# Substitutions in an antibody Fv against a Clostridium DUF1659 protein

The target is a DUF1659 domain-containing protein from Clostridium, possibly just one domain of it.

Target sequence: MINVRNYKSSLVLKYLAGADEKGRDVFKTQKLQKLIPEATDEDVFDIALEIKKLLRFEDVRVFRENNTILTKN

Starting Fv: VH: EVKLVESGGGLVKPGGSLKLSCAASGFNIGDYIMSWVRQTADKRLEWVASIITDRLITYSGSVKGRFTISRDIARNILYLQMSSLRSEDTAMYYCARLEGLPFYFDHWGQGTLVTVSS VL: DVVVTQTPLSLPVSLGDQASISCRSSEVIDENDLFSSLEWYLQKPGQSPKLLIYKVSNRYPGVPDRFSGSGSGTDFTLKISRVEAEDLGVYYCFDHRLPSSKFGGGTKLEIK

Folding the sequences together gives this model.
């Protein structure tokens, strides 16, 4: 049986930072690294919503990056 | 006008407990990251704890397990519950507000002195 | 845990001199991390620390342009191009990150 375990987890927030001279949307990213790898996606998302309120951005997309290890019994 | 006023400091014996308070005015503490920072007599600064959200609370290794940061948003008060106090916890304790991107300390209180001595 | 080493501990200068303060962190500072910043603070006698520089090189509003921050990775520098009397005090670098942040040991800028 192959087991999958997160060993490294980060929250990534992508937000609209404005427009360039040609009117194209400019997005920026910010990370919160070193999340507890075992944290649920629901907990991570709730944290992201609370951080969004601190940042006062309106167009925030929430991503999670995980690094996983595979092992075999 | 943003103002932070710490209180609750005093003299306490090793192993004792204290609860520090920080009364905030001019802003709502629920809208900002709040921290405690301490300064020892030799002028070294040490970050103690931050409350980023009620779900995201961080502590320095030197106080983790002994201190608890919390807040009462309705009363606009930040707290630091200190337990199992040791002589090395002797310091001036500052309440600080964070602002900006990334977050930095933009306002500090005047501090409250904690002395841990036999 | 991050270890932050700040040098020198004492920096005697004459007014008008250039001053340079070094800060080294045991871990790389990621400029894209939301809660990571290399910051510089000045504490004058009897006052709380005041922000000078955040995110390595950004001057806080009202900070004179004779202050500059630079560096990357683990090595950072604060420079003062012409020291004035109002610049005297103790300078601290701060490795701001999660889960644990750390101040440098401080550098006392004082007159020779």
């Amino acid at each position: 049986m192959i087991n999958v375990r997160n060993y490294k987890s980060s929250l990534v927030l992508k937000y609209l930072a404005g427009a360039d001279e040609k009117g194209r949307d400019v997005f920026k990213t910010q990370k919160l690294q070193k999340l507890i790898p075992e944290a649920t996606d629901e907990d991570v998302f709730d944290i992201a919503l609370e951080i969004k309120k601190l940042l006062r951005f309106e167009d925030v997309r929430v991503f999670r990056e995980n690094n996983t290890i595979l092992t075999k019994n | 006008e943003v103002k932070l006023v710490e209180s609750g400091g005093g003299l306490v014996k090793p192993g004792g407990s204290l609860k520090l308070s920080c009364a905030a005015s001019g802003f709502n503490i629920g809208d900002y990251i709040m921290s405690w920072v301490r300064q020892t007599a030799d002028k070294r600064l040490e970050w103690v704890a931050s409350i980023i959200t009620d779900r995201l609370i961080t502590y320095s290794g030197s106080v983790k397990g002994r201190f608890t940061i919390s807040r009462d948003i309705a009363r606009n008060i930040l707290y630091l519950q200190m337990s199992s106090l040791r002589s090395e916890d002797t310091a001036m304790y500052y309440c600080a507000r964070l602002e900006g991107l990334p977050f930095y300390f933009d306002h500090w209180g005047q501090g409250t002195l904690v002395t841990v001595s036999s | 845990d991050v270890v932050v080493t700040q040098t020198p501990l004492s920096l005697p200068v004459s007014l008008g001199d250039q001053a340079s303060i070094s800060c080294r962190s045991s871990e790389v500072i990621d400029e894209n991390d939301l809660f990571s910043s290399l910051e510089w603070y000045l504490q004058k006698p009897g006052q709380s620390p005041k922000l000078l520089i955040y995110k390595v090189s950004n001057r806080y509003p009202g900070v004179p342009d004779r202050f500059s921050g630079s560096g990357s990775g683990t090595d950072f520098t604060l420079k003062i191009s012409r020291v004035e009397a109002e610049d005297l005090g103790v300078y601290y670098c701060f490795d701001h990150r999660l889960p644990s942040s750390k101040f440098g040991g401080g550098t006392k800028l004082e007159i020779k």

The site combines a helical surface, acidic at D43, D46 and E50 and hydrophobic at I51, L54 and L55, with a strand around Q30 to Q33 and neighbouring loops.

Binder residues are marked HC (heavy chain) or LC (light chain), and unmarked residues are the target's. Numbering is sequential along each chain and follows no antibody scheme. All structures and outcomes come from computation, with nothing measured by experiment. Each round modifies the best design so far, called the reference.

## Round 1: LC L34I + F35L

In CDR-L1, LC L34 rests against Q30 and L55 and forms a backbone hydrogen bond with K31. LC F35 lies against L32 and I51.

In a word, the prediction is worse. The variant cannot be placed reliably on the target, so no contacts explain the loss. The starting design remains the reference.

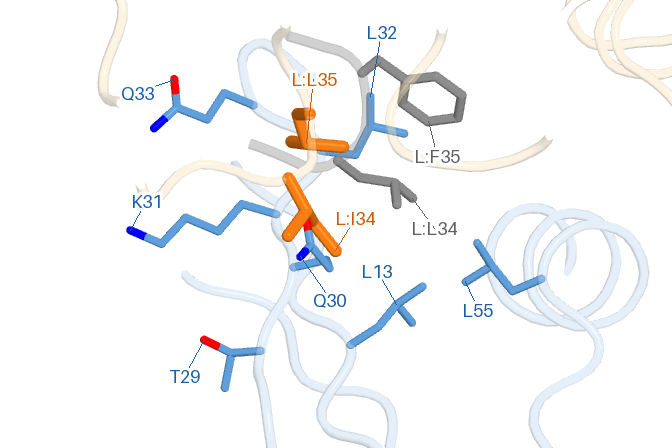
LC L34I + F35L overlaid on the earlier pose near Q30, L32 and L55, with old side chains gray, new ones orange and target residues blue. Dashes in these pictures mark polar contacts in a single prediction; the text counts only contacts that most of the models share.

## Round 2: HC T53V

HC T53, in CDR-H2, leans on E50 and hydrogen-bonds to it.

The computed verdict is neutral, and the reference stays. Valine, with a methyl in place of the hydroxyl, keeps the packing and loses the bond, which suggests that the bond adds little.

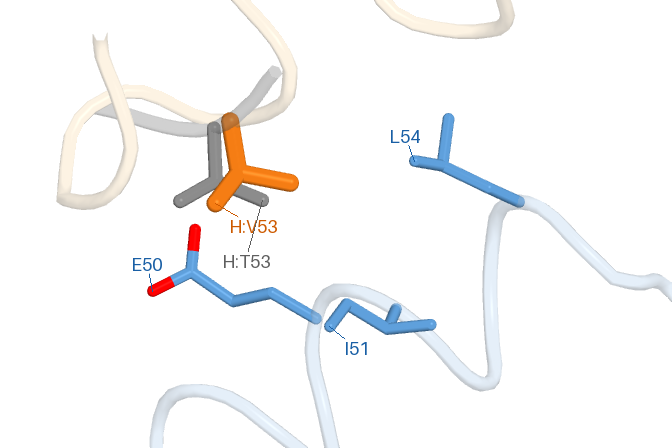
HC T53V beside E50, I51 and L54.

## Round 3: HC D31E

HC D31, in CDR-H1, makes a backbone hydrogen bond to R56.

Predicted affinity is essentially unaltered, so aspartate stays. Glutamate makes the same bond, as one would expect of a backbone interaction.

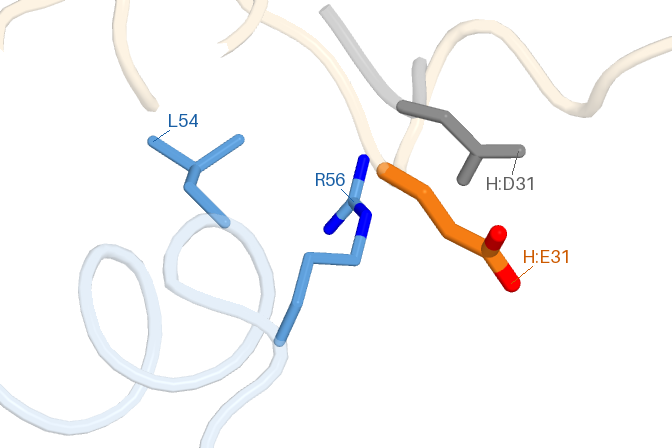
HC D31E near L54 and R56.

## Round 4: LC E27D

LC E27, in CDR-L1, has no consistent contact with the target.

The prediction comes down to one word: neutral. The shorter acid finds no partner either, probably explaining the result, and is not kept.

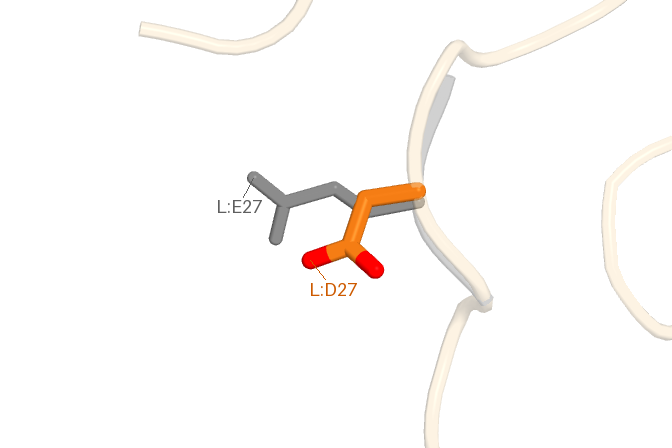
LC E27D, with the old binder overlaid on the new pose and no target residue close enough to draw.

## Round 5: LC D33E + P99D

LC D33 only brushes Q30, K31 and Q33, while LC P99, in CDR-L3, has no regular partner.

The computed verdict is a gain, and this becomes the reference. LC E33 lies against Q33 and hydrogen-bonds to its backbone, and LC D99 forms a salt bridge with K34, though LC F35 loses I51. Longer reach and complementary charge may both help, but their shares cannot be separated.

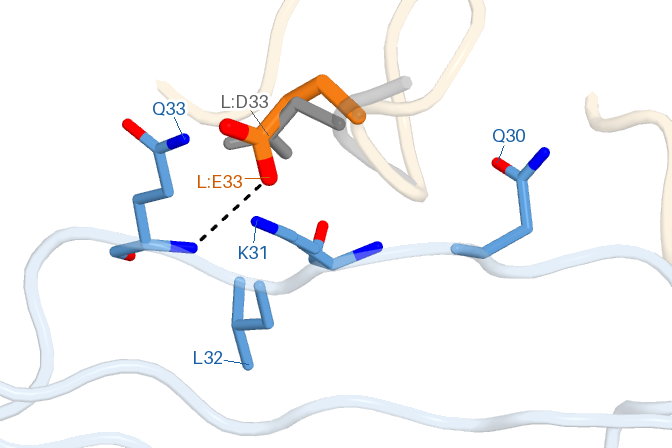
LC D33E beside the strand from Q30 to Q33.

## Round 6: HC P102D + LC L98Y

HC P102, in CDR-H3, makes no lasting target contact. LC L98, in CDR-L3, sits against L32.

Predicted affinity is improved, and both substitutions are carried forward. LC Y98 covers L32 and Q33 and hydrogen-bonds to the backbone of Q33 and K34. HC D102 remains unengaged, making tyrosine the likelier contributor, though it is not tested alone.

Elsewhere, LC F35 picks up I51 and L55, and HC D54 comes close to E50. HC E99 loses a salt bridge with R56, HC L101 leaves Y15, and HC F103 leaves L54.

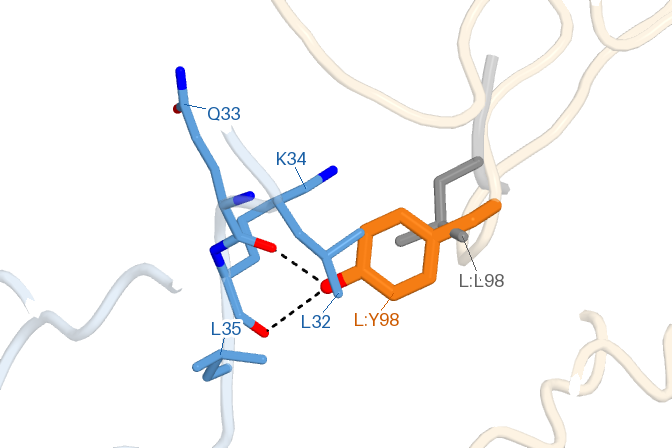
LC L98Y with L32, Q33, K34 and L35.

## Round 7: HC D54S

HC D54, in CDR-H2, now holds its negative charge near that of E50.

Summed up in a word, the prediction is better, and serine joins the reference. It only grazes E50, so the benefit probably comes from relieving repulsion at the acidic patch.

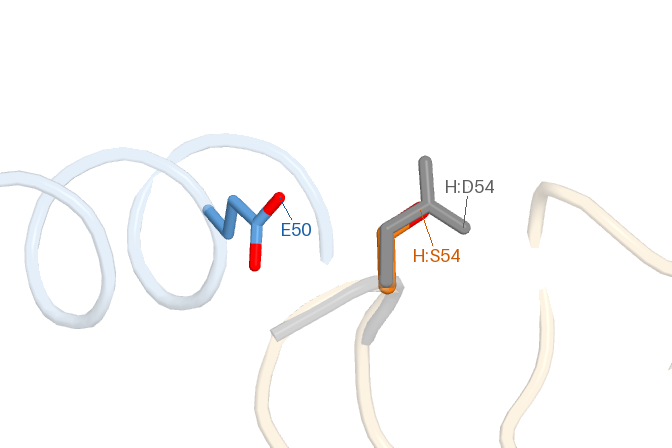
HC D54S next to E50.

## Round 8: LC K55R

LC K55, in CDR-L2, makes only glancing contact with Q30.

The modelled verdict is neutral, and lysine stays. Arginine has the same charge and the same marginal contact, apparently offering nothing new.

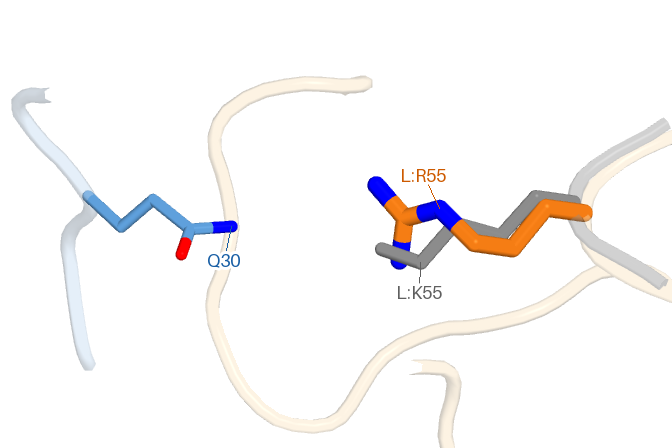
LC K55R near Q30.

## Round 9: HC G30S + L101F

HC G30, in CDR-H1, has no stable target contact, while HC L101, in CDR-H3, rests on F57.

Predicted affinity is severely compromised, and the pair is dropped. HC S30 gains no partner, and HC F101 loses F57 and merely skims L55, although HC S54 gains a hydrogen bond to E50. Lost packing may contribute, but neither substitution can be blamed individually.

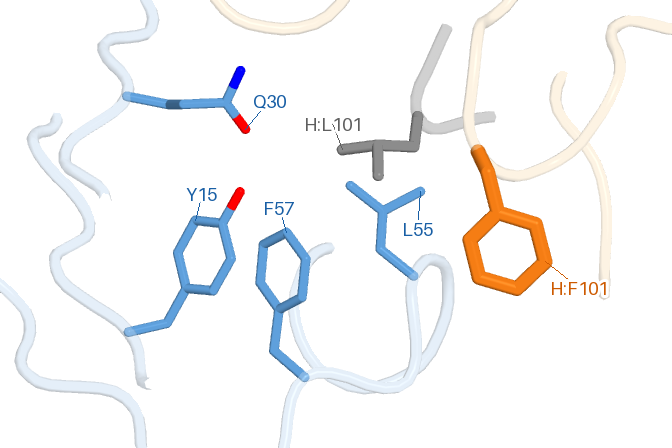
HC L101F among Y15, Q30, L55 and F57.

## Round 10: LC F35W + Y98F

LC F35 nestles among L32, I51, L54 and L55. LC Y98 contacts L32 and Q33 and bonds to the backbone of Q33 and K34.

In brief, the prediction is much worse, so the reference holds. LC W35 keeps only L32 and I51, while LC F98 touches L32 and K34 without hydrogen bonds. Among other shifts, LC L34 loses I51 and HC R55 loses its backbone hydrogen bond to E50. A poorly fitting indole and the missing tyrosine hydroxyl are both plausible causes.

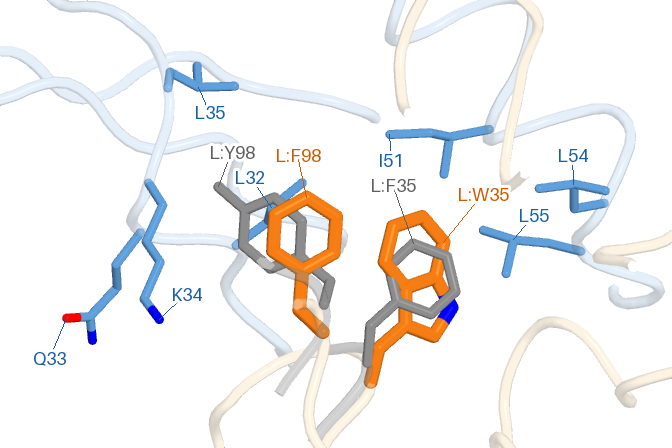
LC F35W + Y98F with L32, Q33, K34, I51, L54 and L55.

## Round 11: HC S54D + LC Y98L

Both positions return to their starting residues. HC S54 lightly touches E50, and LC Y98 has its packing and backbone bonds along L32 to K34.

The computed verdict is a large loss, and neither reversal is kept. LC L98 scarcely reaches L32, and packing disappears between LC F35 and L54 and between LC D99 and K34. HC D54 has no persistent contact, so repulsion is not directly evident here. The result fits an anchoring role for tyrosine without isolating it.

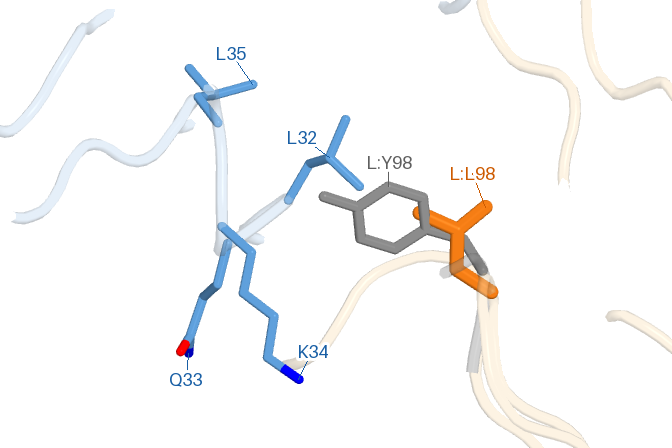
LC Y98L beside L32, Q33, K34 and L35.

## Round 12: HC L101Y + LC L34D + LC Y98W

HC L101 rests on F57. LC L34 touches Q30 and I51 and pairs with the K31 backbone, and LC Y98 lies along L32 to K34.

Expected affinity is badly compromised, leaving the reference unchanged. HC Y101 only grazes L55 and R56, and LC W98 retains just L32. LC D34 keeps the K31 bond but trades its former packing for contact and hydrogen bonds with Q33. These and new CDR-L1 backbone bonds to Q30 seem unable to replace the lost packing and tyrosine bonds.

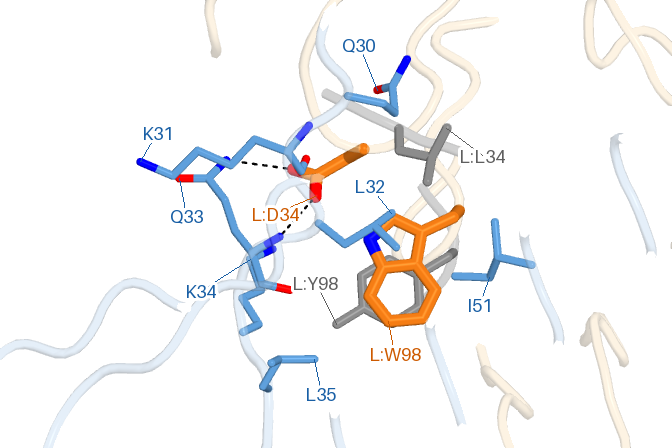
LC L34D + Y98W near Q30, K31, L32, Q33 and I51.

## Round 13: HC T53V + HC L101F + LC V56I

HC T53 touches and hydrogen-bonds to E50, HC L101 contacts F57, and LC V56, in CDR-L2, has no settled partner.

The one-word prediction is neutral, and the set is not adopted. HC V53 meets E50, I51 and L54, HC F101 meets Y15, L55 and F57, and LC I56 stays unengaged. HC S54 gains a backbone bond to E50, while HC R55 loses I47. Broader contact thus need not mean a better design. Compared with round 9, the fit of HC F101 appears to depend on its accompanying substitutions.

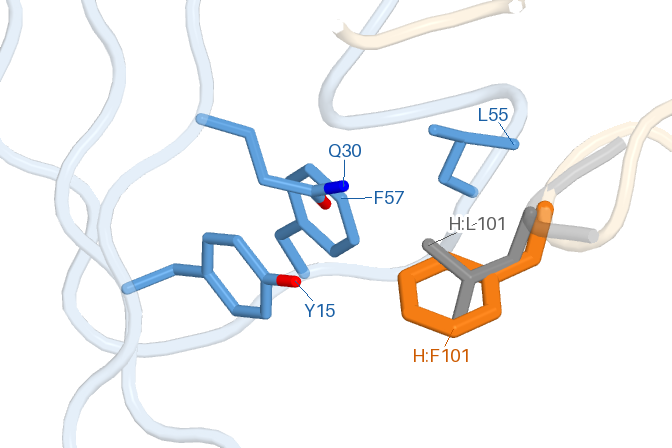
HC L101F with Y15, Q30, L55 and F57.

## Round 14: HC T53V + HC G100P + LC N32D

HC T53 still bonds to E50. HC G100, in CDR-H3, hardly reaches L55, and LC N32 pairs backbone to backbone with K31.

The modelled verdict is a gain, and all three enter the reference. HC V53 lies against E50 and L54, HC P100 lies against L54 and L55, and LC D32 preserves the K31 bond. HC S54 and HC R55 shift as in round 13. Since valine alone is neutral in round 2, proline is a plausible contributor, adding nonpolar surface and perhaps stiffening the loop, but no variant isolates it.

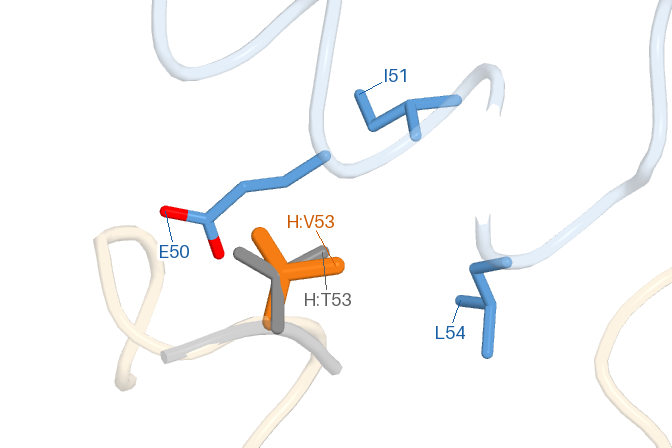
HC T53V alongside E50, I51 and L54.

## Round 15: HC P100W + LC D32S + LC F35R

HC P100 contacts L54 and L55, LC D32 bonds to the K31 backbone, and LC F35 sits among L32, I51 and L55.

Predicted affinity is severely compromised, and the reference stands. No reliable binding arrangement emerges, so any explanation is conjecture: arginine may bring charge into a hydrophobic patch, and tryptophan may be too bulky.

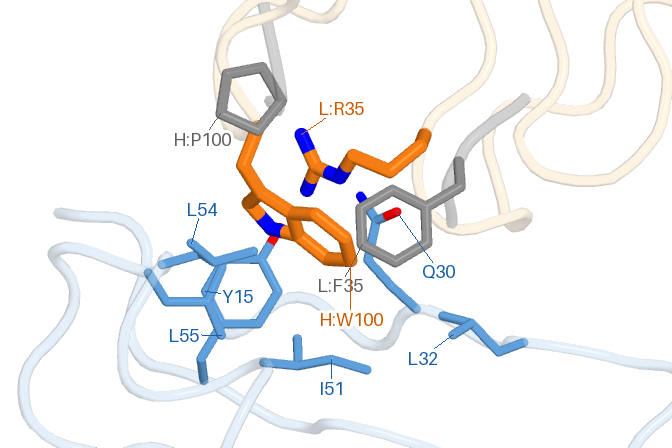
LC F35R + HC P100W near L32, I51, L54 and L55.

## The resulting design

The best design is that of round 14, predicted to be far better than the start, with moderate confidence in its modelled interface. It carries HC T53V + D54S + G100P + P102D and LC N32D + D33E + L98Y + P99D.

Final Fv: VH: EVKLVESGGGLVKPGGSLKLSCAASGFNIGDYIMSWVRQTADKRLEWVASIIVSRLITYSGSVKGRFTISRDIARNILYLQMSSLRSEDTAMYYCARLEPLDFYFDHWGQGTLVTVSS VL: DVVVTQTPLSLPVSLGDQASISCRSSEVIDEDELFSSLEWYLQKPGQSPKLLIYKVSNRYPGVPDRFSGSGSGTDFTLKISRVEAEDLGVYYCFDHRYDSSKFGGGTKLEIK

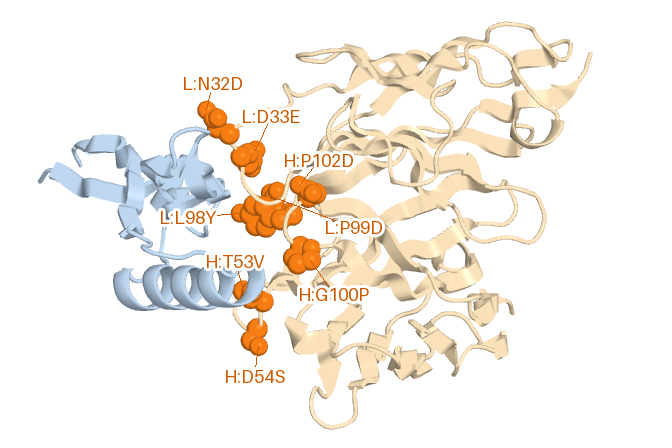
The whole final complex, with the target pale blue, the binder pale orange and side chains that differ from the start as orange spheres.

## What this target wants from a binder

The predictions favor nonpolar side chains over L32, I51, L54 and L55, supplied by LC L34, LC F35, HC I33, HC V53, HC L56 and HC P100. Along the strand, they favor backbone pairing with K31 from LC positions 32 and 34, glutamate at LC 33 reaching Q33, and tyrosine at LC 98, which offers both a ring and a hydroxyl.

The preferred charges complement the target: LC D99 faces K34, HC R55 bridges D46 and E50, and neutral serine does better than aspartate at HC 54, the only gain traced to a single substitution.

The predictions argue against an acid beside E50 and against replacing LC L34, LC F35 or LC Y98, although those replacements are tested only in combination. Conservative swaps at the margins are predicted to change little.